User: I'd like to learn from a computed antibody design series. The target is a MmcQ/YjbR family DNA-binding protein from Bacteroidales, possibly one domain of it.
Target: MVIFTESLNIEEVRDYCLAKPFVTEDMPFGDGYVTFRIAGKIFCCLPLARGRIVQLKWNPDEFDDVVETYSYVCQAWHWHKRHMIQFDFDESPIPDSVVQMLIDRSYQYVKGRLTKRQKAELGL
Starting antibody, VH and VL: VH: QVQLVQSGAEVKKPGASVKVSCKASGYGANYGQVHWVRQAPGQGLEWMGRINASHGNTKYAPRLQDRVTMTRDTSTSTVYMELSSLRSEDTAVYYCASTPGYKYYWGQGTTVTVSS VL: DVVMTQSPLSLPVTLGQPASISCKSSQSLLFSNGKNYLNWFQQRPGQSPRRLIYQASNRAPGVPDRFSGSGSGTDFTLKISRVEAEDVGVYYCLQSLEEPLLFGQGTRLEIK

Structure prediction before any mutation:
């Protein structure tokens, strides 16, 4: 159980999101919210004023599975029910690999739902 | 900020059941784990279990798992703790505590008195 | 189950003097992310508990800086640098690494 490894911080989560292909970053809700998009569609939001919360766009058909599998995952604040999940990766004992996997799943979900025009704009 | 408001005090006889409610209001109230913690007179805090308000799954303390049930009503942002087969030893203040991001907002407590 | 042991159970302190409370866990609370999932709560007479410290050393919002937490693994300490009258109450450690969550027995702090 005891592991003396460096854990993810919020800057590393940001960098992880930005390293994905075609990702842009903006602050549409003011200084407290960082949003990551692919072709203008949100897949991840970091409400920085609220601790180390990660909010992820999610396939609503898979919402029950993810919250059942990971006790620290819940419905995201102020977003449409079942369409966004969230977790606090600092306060909750979440393995770094799970944080990254959840981000990856969100990214792939949103990328897979891009329209033909959006995919063409990215050369996909 | 989250506010947790619990139902009022109860007096019960041994063998009865009690159901305590915990209604959440305010920013972030519907999303996290809700824990139930009790405190017998002059005693420390005892974790009873929790319910995930987003899904309804539960985990109970082993000592209580055969007598405790936790449920939710998402339409009213309320969770419930029901303790059955009450004994005098169940006399305690019962607290709910919300953990949206594990920040632990507490309800005001509900006194349950079990007396013959 | 992770057993939490506090000492002392009763702590009379002179106003203005430091106080120190120990909490020991039967298993390491250090998680793979480098954080210790140990919390300190304060319960003033007649009130609900409130969190003072999370992750062993981080003060919760609104907690005065005279409260500090330290320790790692299995040994943790809460310190009050200068005890004030409002600090009277019972202090609990809580491990939040794994379920079931377990509290220490409590340390009753009183002014001599």
């Amino acid at each position: 159980m005891v592991i003396f490894t460096e854990s993810l911080n919020i800057e590393e989560v940001r960098d992880y999101c930005l390293a994905k292909p075609f990702v842009t970053e903006d602050m549409p809700f003011g200084d407290g919210y960082v949003t990551f998009r692919i072709a203008g569609k949100i897949f991840c939001c970091l409400p920085l004023a609220r601790g180390r919360i990660v909010q992820l766009k999610w396939n609503p058909d898979e919402f029950d599975d993810v919250v059942e599998t990971y006790s620290y995952v819940c419905q995201a604040w102020h977003w449409h029910k079942r369409h966004m999940i969230q977790f606090d990766f600092d306060e909750s004992p979440i393995p770094d690999s799970v944080v990254q996997m959840l981000i990856d799943r969100s990214y792939q979900y949103v990328k897979g739902r891009l329209t033909k025009r959006q995919k063409a704009e990215l050369g996909l | 900020q989250v506010q947790l408001v619990q139902s009022g005090a109860e007096v019960k006889k041994p063998g009865a059941s009690v159901k305590v409610s915990c209604k959440a209001s305010g920013y972030g109230a519907n999303y996290g784990q809700v824990h139930w913690v009790r405190q017998a007179p002059g005693q420390g805090l005892e974790w009873m279990g929790r319910i995930n308000a987003s899904h309804g799954n539960t985990k109970y303390a082993p000592r209580l798992q055969d007598r405790v049930t936790m449920t939710r009503d998402t339409s009213t942002s309320t969770v419930y703790m029901e303790l059955s087969s009450l004994r005098s030893e169940d006399t305690a203040v019962y607290y709910c505590a919300s953990t949206p991001g594990y920040k632990y907002y507490w309800g005001q407590g509900t006194t349950v008195t079990v007396s013959s | 189950d992770v057993v939490m042991t506090q000492s002392p159970l009763s702590l009379p302190v002179t106003l203005g003097q430091p106080a120190s409370i120990s909490c020991k866990s039967s298993q390491s609370l250090l998680f793979s992310n480098g954080k210790n999932y140990l919390n300190w709560f304060q319960q003033r007479p007649g009130q609900s508990p409130r969190r003072l410290i999370y992750q062993a050393s981080n003060r919760a919002p609104g907690v005065p800086d005279r409260f500090s937490g330290s320790g790692s693994g299995t040994d943790f300490t809460l310190k009050i640098s200068r005890v004030e009258a409002e600090d009277v109450g019972v202090y609990y450690c809580l491990q939040s690494l794994e379920e079931p969550l377990l509290f220490g027995q409590g340390t009753r702090l009183e002014i001599k």
Where does the antibody sit, and how far can I trust the results?

Reply: It covers a helix and several loops. VH faces target residues around R50, D64 to E68 and S71 to H78, while VL faces the N-terminal stretch around F4 to S7 and the loop from D90 to P95. The surface mixes acidic residues, a few arginines, exposed backbone, and greasy spots such as W77 and P93. Numbering runs sequentially along each chain. The structures and the effects of every swap come from computation, not from experiment, so whether any version really binds is unknown. Each step is compared with the parent, the best design so far.

User: The first step is N to R at position 33 of VL, in CDR-L1. What does it do?

Reply: It makes no real difference to predicted binding, so the parent stays. N33 uses its backbone to hydrogen-bond the target's S7. R33 keeps that bond and adds a salt bridge with the target's D96, plus contacts with E6. Opposite charges suit each other here, but the contacts don't show why the extra ones bring no benefit.

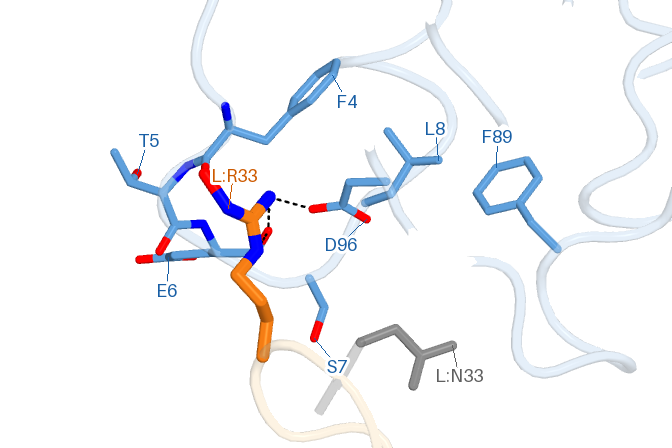
VL N33R with target residues E6, S7 and D96; the old side chain is gray, the new one orange and the target blue. Only one of the repeated predictions is pictured each time, with dashes for its possible hydrogen bonds; some don't hold up in repeat predictions, and the text doesn't count them.

User: Next, Y to L at position 27 of VH, in CDR-H1?

Reply: This is a better predicted binder, and L27 is carried into the new parent. Y27 rests against the target's R50 and H78; L27 lies against W77 and H78 instead. A likely reason is that a greasy side chain suits the tryptophan surface.

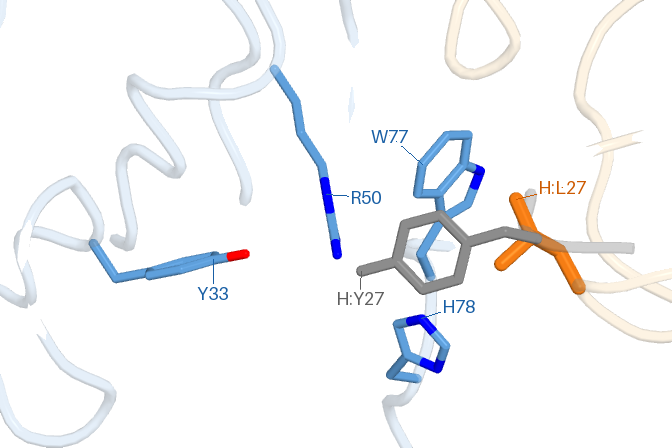
VH Y27L beside target residues R50, W77 and H78.

User: What about Y to N at position 37 of VL, in CDR-L1?

Reply: A large predicted loss, so the parent is unchanged. Y37 lies against the target's E91, S92 and P93, and its side chain hydrogen-bonds the backbone of S92. With N37, the model finds no placement it can trust. Asparagine is smaller and has no aromatic ring, which probably leaves this contact unfilled.

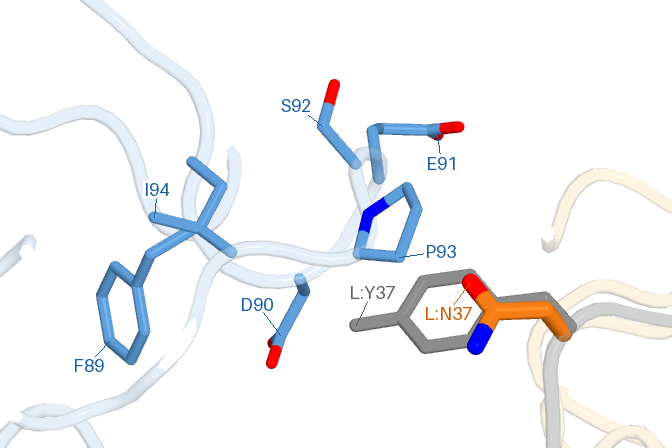
VL Y37N near target residues E91, S92 and P93, with the variant laid onto the earlier design's pose.

User: And G to S at position 101 of VH, in CDR-H3?

Reply: S101 gives a poorer predicted binder, and the parent keeps its glycine. G101 only grazes the target's I53 and W77, whereas S101 makes fuller contact with both. More contact would normally look helpful, so the listed contacts don't explain the loss.

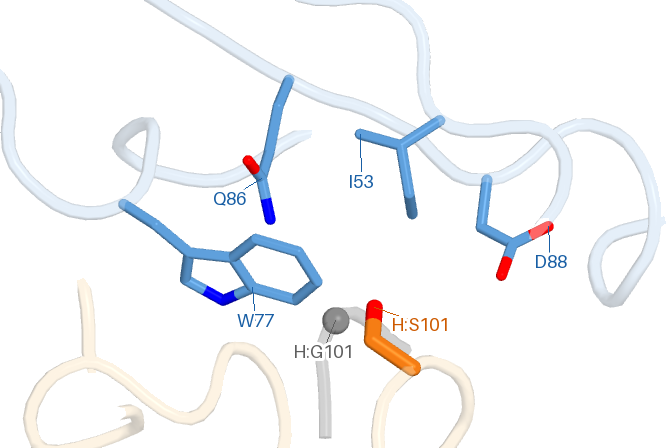
VH G101S with target residues I53 and W77.

User: Now N to F at position 52 of VH, in CDR-H2?

Reply: Predicted binding drops sharply, and N52 stays. Its side chain hydrogen-bonds the backbone of the target's S71 and V73. The model can't place F52 with confidence. Phenylalanine's side chain can't form hydrogen bonds like these, which probably accounts for much of the damage.

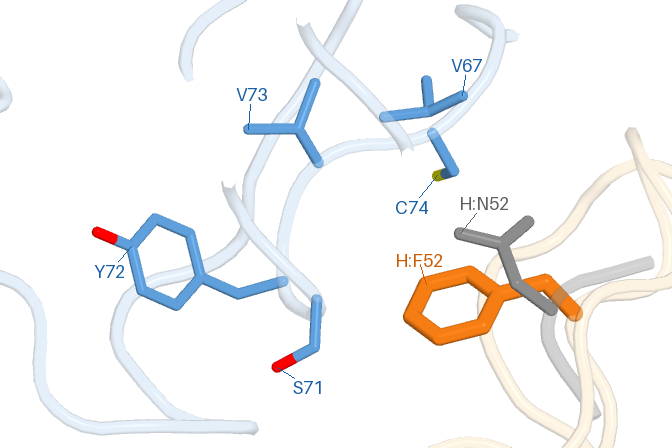
VH N52F with target residues S71 and V73.

User: Then Q to Y at position 55 of VL, in CDR-L2?

Reply: Another large predicted loss; the parent stands. Q55 hydrogen-bonds both the side chain and the backbone of the target's D90 and lies against it. Y55 has no reliable modelled position. Tyrosine is much bulkier, so it may not fit where glutamine does.

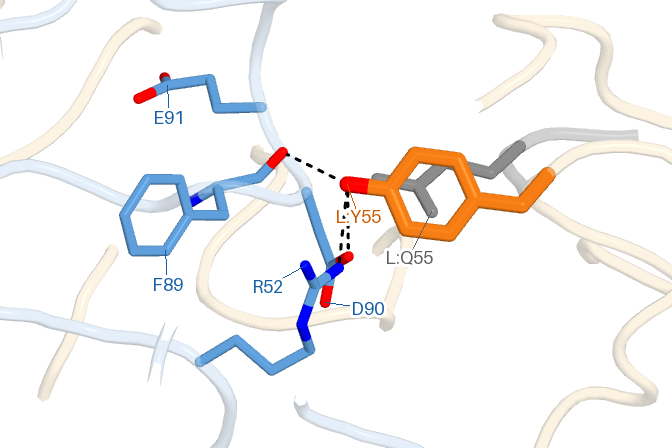
VL Q55Y with target residues D90 and E91.

User: The next step pairs two swaps: Y to E at position 104 of VH, in CDR-H3, and S to N at position 32 of VL, in CDR-L1. How does the pair do?

Reply: Far worse than the parent by prediction, so neither is kept. Y104 lies at the edge of contact with the target's E91, and S32 hydrogen-bonds T5 through its backbone. Neither replacement settles into a dependable pose. Placing E104 near E91 brings two negative charges together, a plausible problem, but the step can't say which swap does the harm.

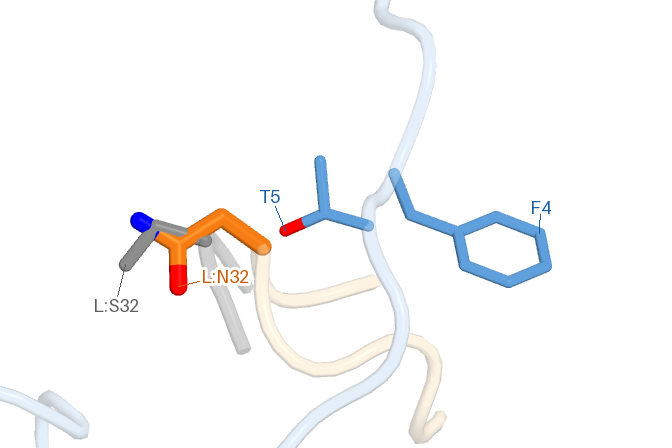
The VL S32N half of the pair, with target residues F4 and T5.

User: Back to position 55 of VL: Q to E this time?

Reply: Again a large predicted loss, and Q55 remains in the parent. E55 is close to glutamine in size, yet the model can't place it confidently against the target's D90. The likely trouble is charge, since glutamate would set a negative group against a negative aspartate.

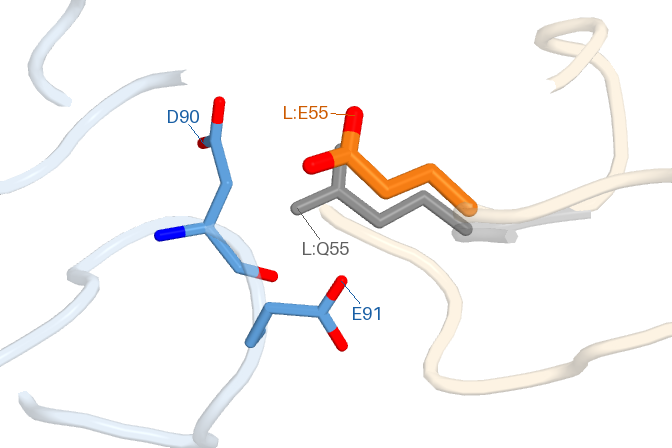
VL Q55E with target residues D90 and E91, the variant laid onto the earlier design's pose.

User: What does N to L at position 30 of VH, in CDR-H1, do?

Reply: It yields a poorer predicted binder, so N30 stays. N30 has only a marginal contact with the target's Q75, and L30 has no lasting one. So little contact changes hands that the interface offers no clear reason for the loss.

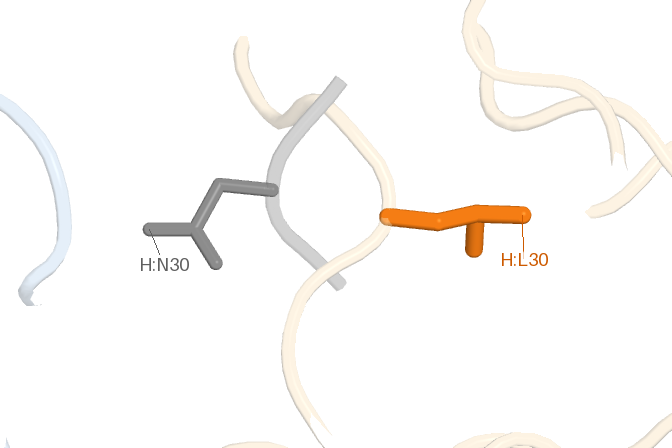
VH N30L, with the old binder laid onto the new pose; no target residue is close enough to be drawn.

User: And Q to I at position 33 of VH, also in CDR-H1?

Reply: A predicted gain, and I33 joins L27 in the new parent. Q33's side chain hydrogen-bonds the backbone of the target's S71. I33 gives that up and nestles against C74, while the neighboring P100 of VH now touches W77. Greasy contact with C74 seems to be worth more here than the lost hydrogen bond.

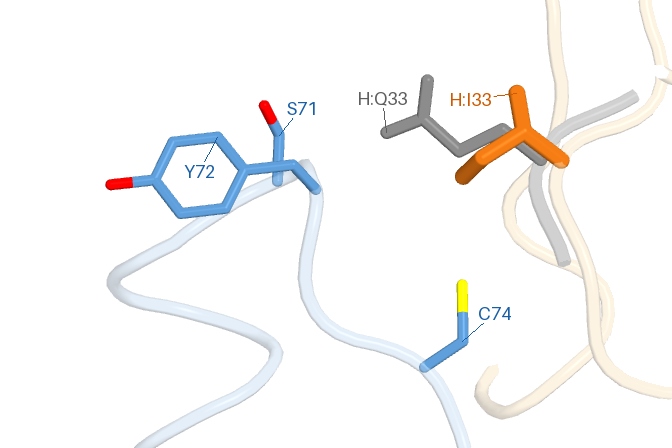
VH Q33I with target residues S71 and C74.

User: Another pair, both in VH: Y to K at position 31, in CDR-H1, and S to H at position 54, in CDR-H2?

Reply: The pair brings a large predicted loss, and the parent is retained. Y31 lies against the target's Q75. S54 touches C74 and Q75, and its side chain hydrogen-bonds the backbone of Q75. Both new side chains lack a believable pose. Either swap could be to blame, as they are tested only together.

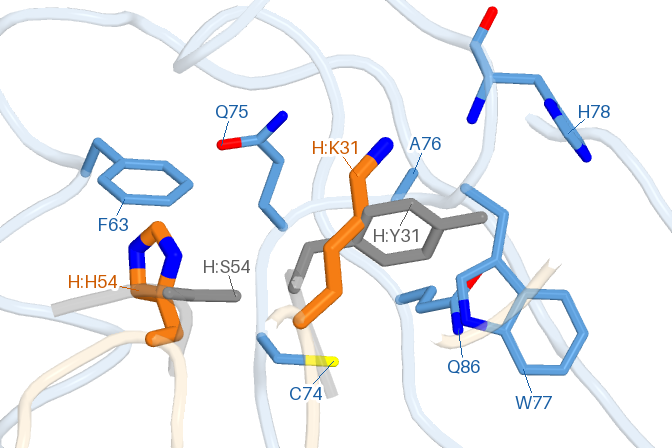
VH Y31K and S54H with target residues C74 and Q75.

User: What if position 31 of VH goes from Y to F instead?

Reply: F31 is also a poorer predicted binder, though the drop is smaller than for the pair, and Y31 stays. The ring remains, but the contact with the target's Q75 doesn't hold. Only the hydroxyl is removed, so that polar group probably helps tyrosine sit beside the polar glutamine.

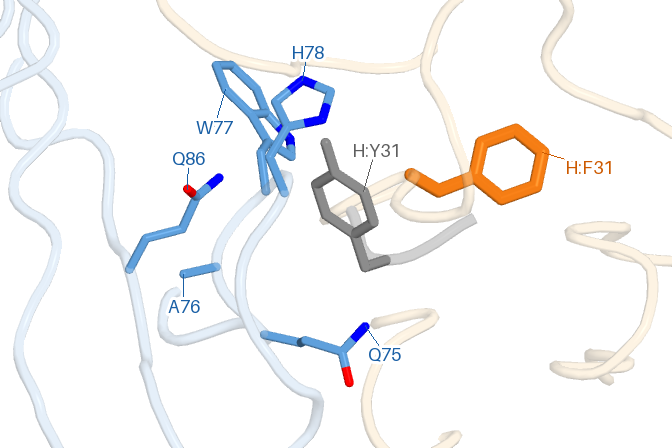
VH Y31F with target residue Q75 and its neighbors.

User: N to L at position 57 of VH, in CDR-H2?

Reply: Predicted binding is essentially level, so the swap isn't adopted. N57 has a slight contact with the target's V67; L57 lies against E68. Leucine gains contact, but a charged glutamate is a poor partner for a greasy side chain, which may be why nothing improves.

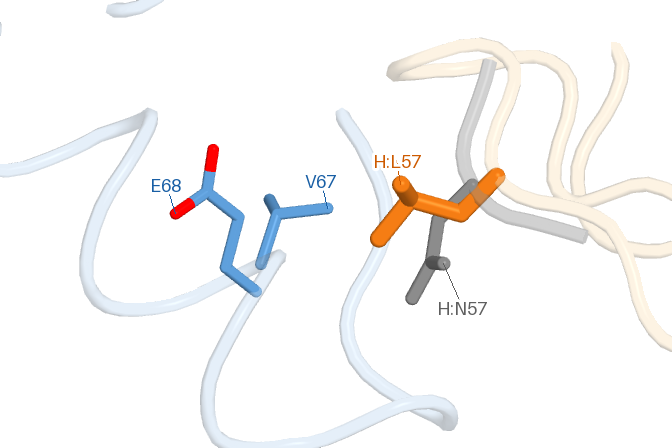
VH N57L with target residues V67 and E68.

User: Position 27 of VH is now L. What about L to F?

Reply: It comes out about even, and the parent keeps L27. In this parent, L27 touches the target's R50 and H78, and its backbone hydrogen-bonds W77. F27 keeps only the R50 contact. Both side chains are greasy, which may be why the prediction barely separates them.

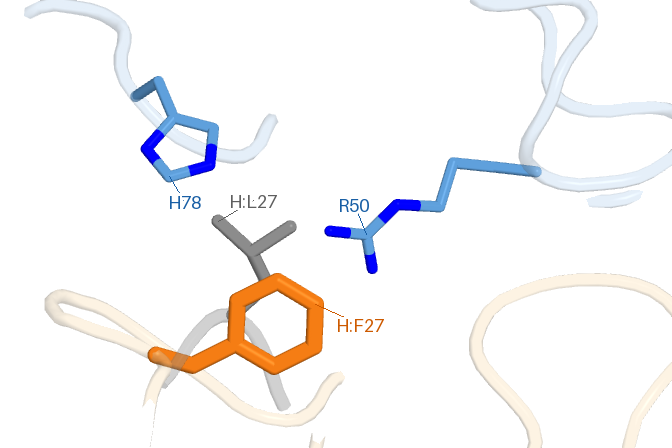
VH L27F with target residues R50 and H78.

User: Next, two swaps in CDR-H3 of VH: P to D at position 100 and Y to L at position 104?

Reply: This is a far better predicted binder, and both swaps enter the parent. P100 lies against the target's W77; D100 instead forms a salt bridge with R50. Y104 barely reaches E91, and L104 has no stable contact. Y102 of VH also loses its packing against R50 and G51. The new pairing of opposite charges is the likeliest source of the gain, but the swaps are never separated.

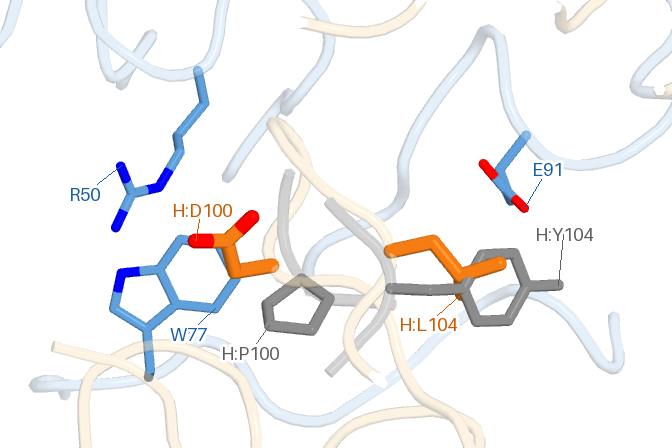
VH P100D and Y104L with target residues R50, W77 and E91.

User: From that parent, D to L at position 100 of VH together with Y to W at position 37 of VL?

Reply: Together they make a poorer predicted binder, so D100 and Y37 stay. L100 gives up the salt bridge with the target's R50 and only brushes W77. W37 spreads over D90 to P93 but drops the hydrogen bond to the backbone of S92. Elsewhere, Y31 of VH loses Q75, and Q55 of VL loses a hydrogen bond to D90. Losing the charge pair is a plausible cause, though the step can't apportion the loss.

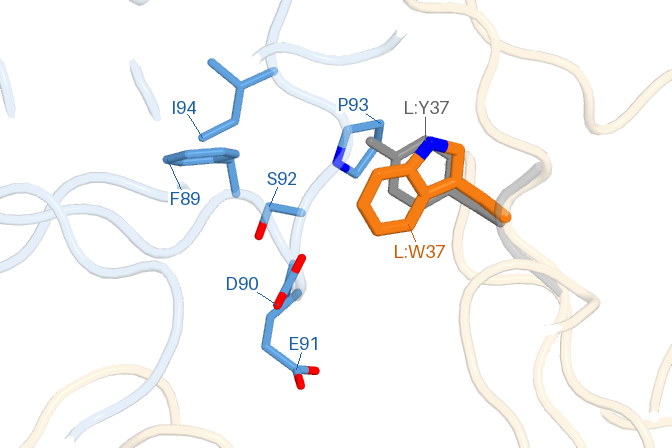
The VL Y37W half of the pair, with target residues D90, E91, S92 and P93.

User: And N to H at position 52 of VH?

Reply: A predicted loss, so N52 stays. H52 keeps the hydrogen bond to the backbone of the target's S71 but not the one to V73. Nearby, I33 and S54 lose their contact with C74, and H55 loses D64. The larger histidine may disturb its neighbors.

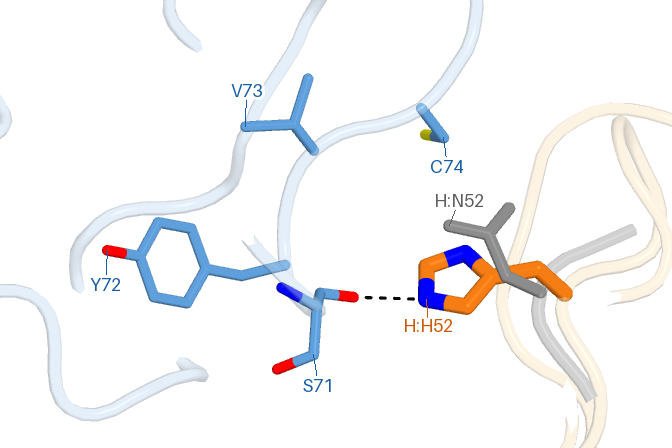
VH N52H with target residues S71, V73 and C74.

User: Which design comes out on top?

Reply: The last parent does, with Y27L, Q33I, P100D and Y104L, all in VH. It is a far better predicted binder than the starting antibody, and its interface is modelled with confidence.
Best design, VH and VL: VH: QVQLVQSGAEVKKPGASVKVSCKASGLGANYGIVHWVRQAPGQGLEWMGRINASHGNTKYAPRLQDRVTMTRDTSTSTVYMELSSLRSEDTAVYYCASTDGYKLYWGQGTTVTVSS VL: DVVMTQSPLSLPVTLGQPASISCKSSQSLLFSNGKNYLNWFQQRPGQSPRRLIYQASNRAPGVPDRFSGSGSGTDFTLKISRVEAEDVGVYYCLQSLEEPLLFGQGTRLEIK

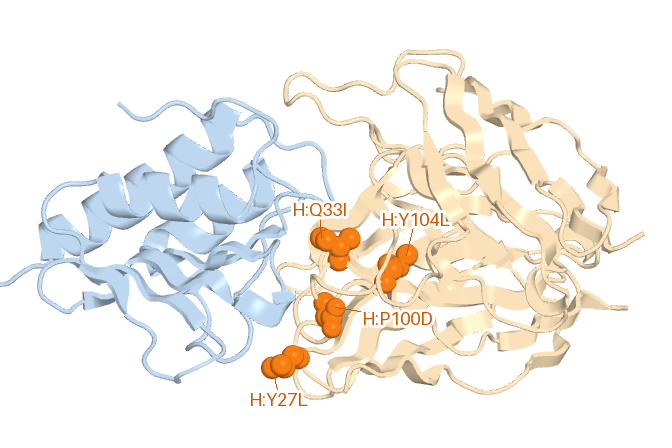
The whole complex, target pale blue and binder pale orange, with the side chains that differ from the start as orange spheres.

User: So what does this target want from a binder?

Reply: In VH, the predictions favor greasy side chains at 27, near the target's W77 and H78, and at 33, against C74. Position 31 favors tyrosine over phenylalanine beside Q75. Position 52 favors asparagine, which reaches the backbone of both S71 and V73; phenylalanine and histidine both do worse. Position 100 appears to favor an acid facing R50, though D100 is only ever tested alongside another swap. Keep glycine at 101 and asparagine at 30, even though the contacts don't say why.

In VL, position 55 favors glutamine, neutral and able to hydrogen-bond D90; tyrosine and glutamate both fare badly. Position 37 favors tyrosine, which combines packing on P93 with a hydrogen bond to the backbone of S92. Asparagine fails there, while tryptophan is tested only in a pair that does worse. K35 and R51 pair with the acidic D90 and E91, and are never changed.

Some positions are forgiving: 33 of VL accepts asparagine or arginine, and 57 of VH asparagine or leucine, with little predicted difference.

What to avoid is negative charge facing D90 and, more tentatively, E91, and bulky replacements where a small polar side chain holds the target's backbone. Extra contact alone is no guide: S101 touches more of the target than glycine and is still predicted to bind less well.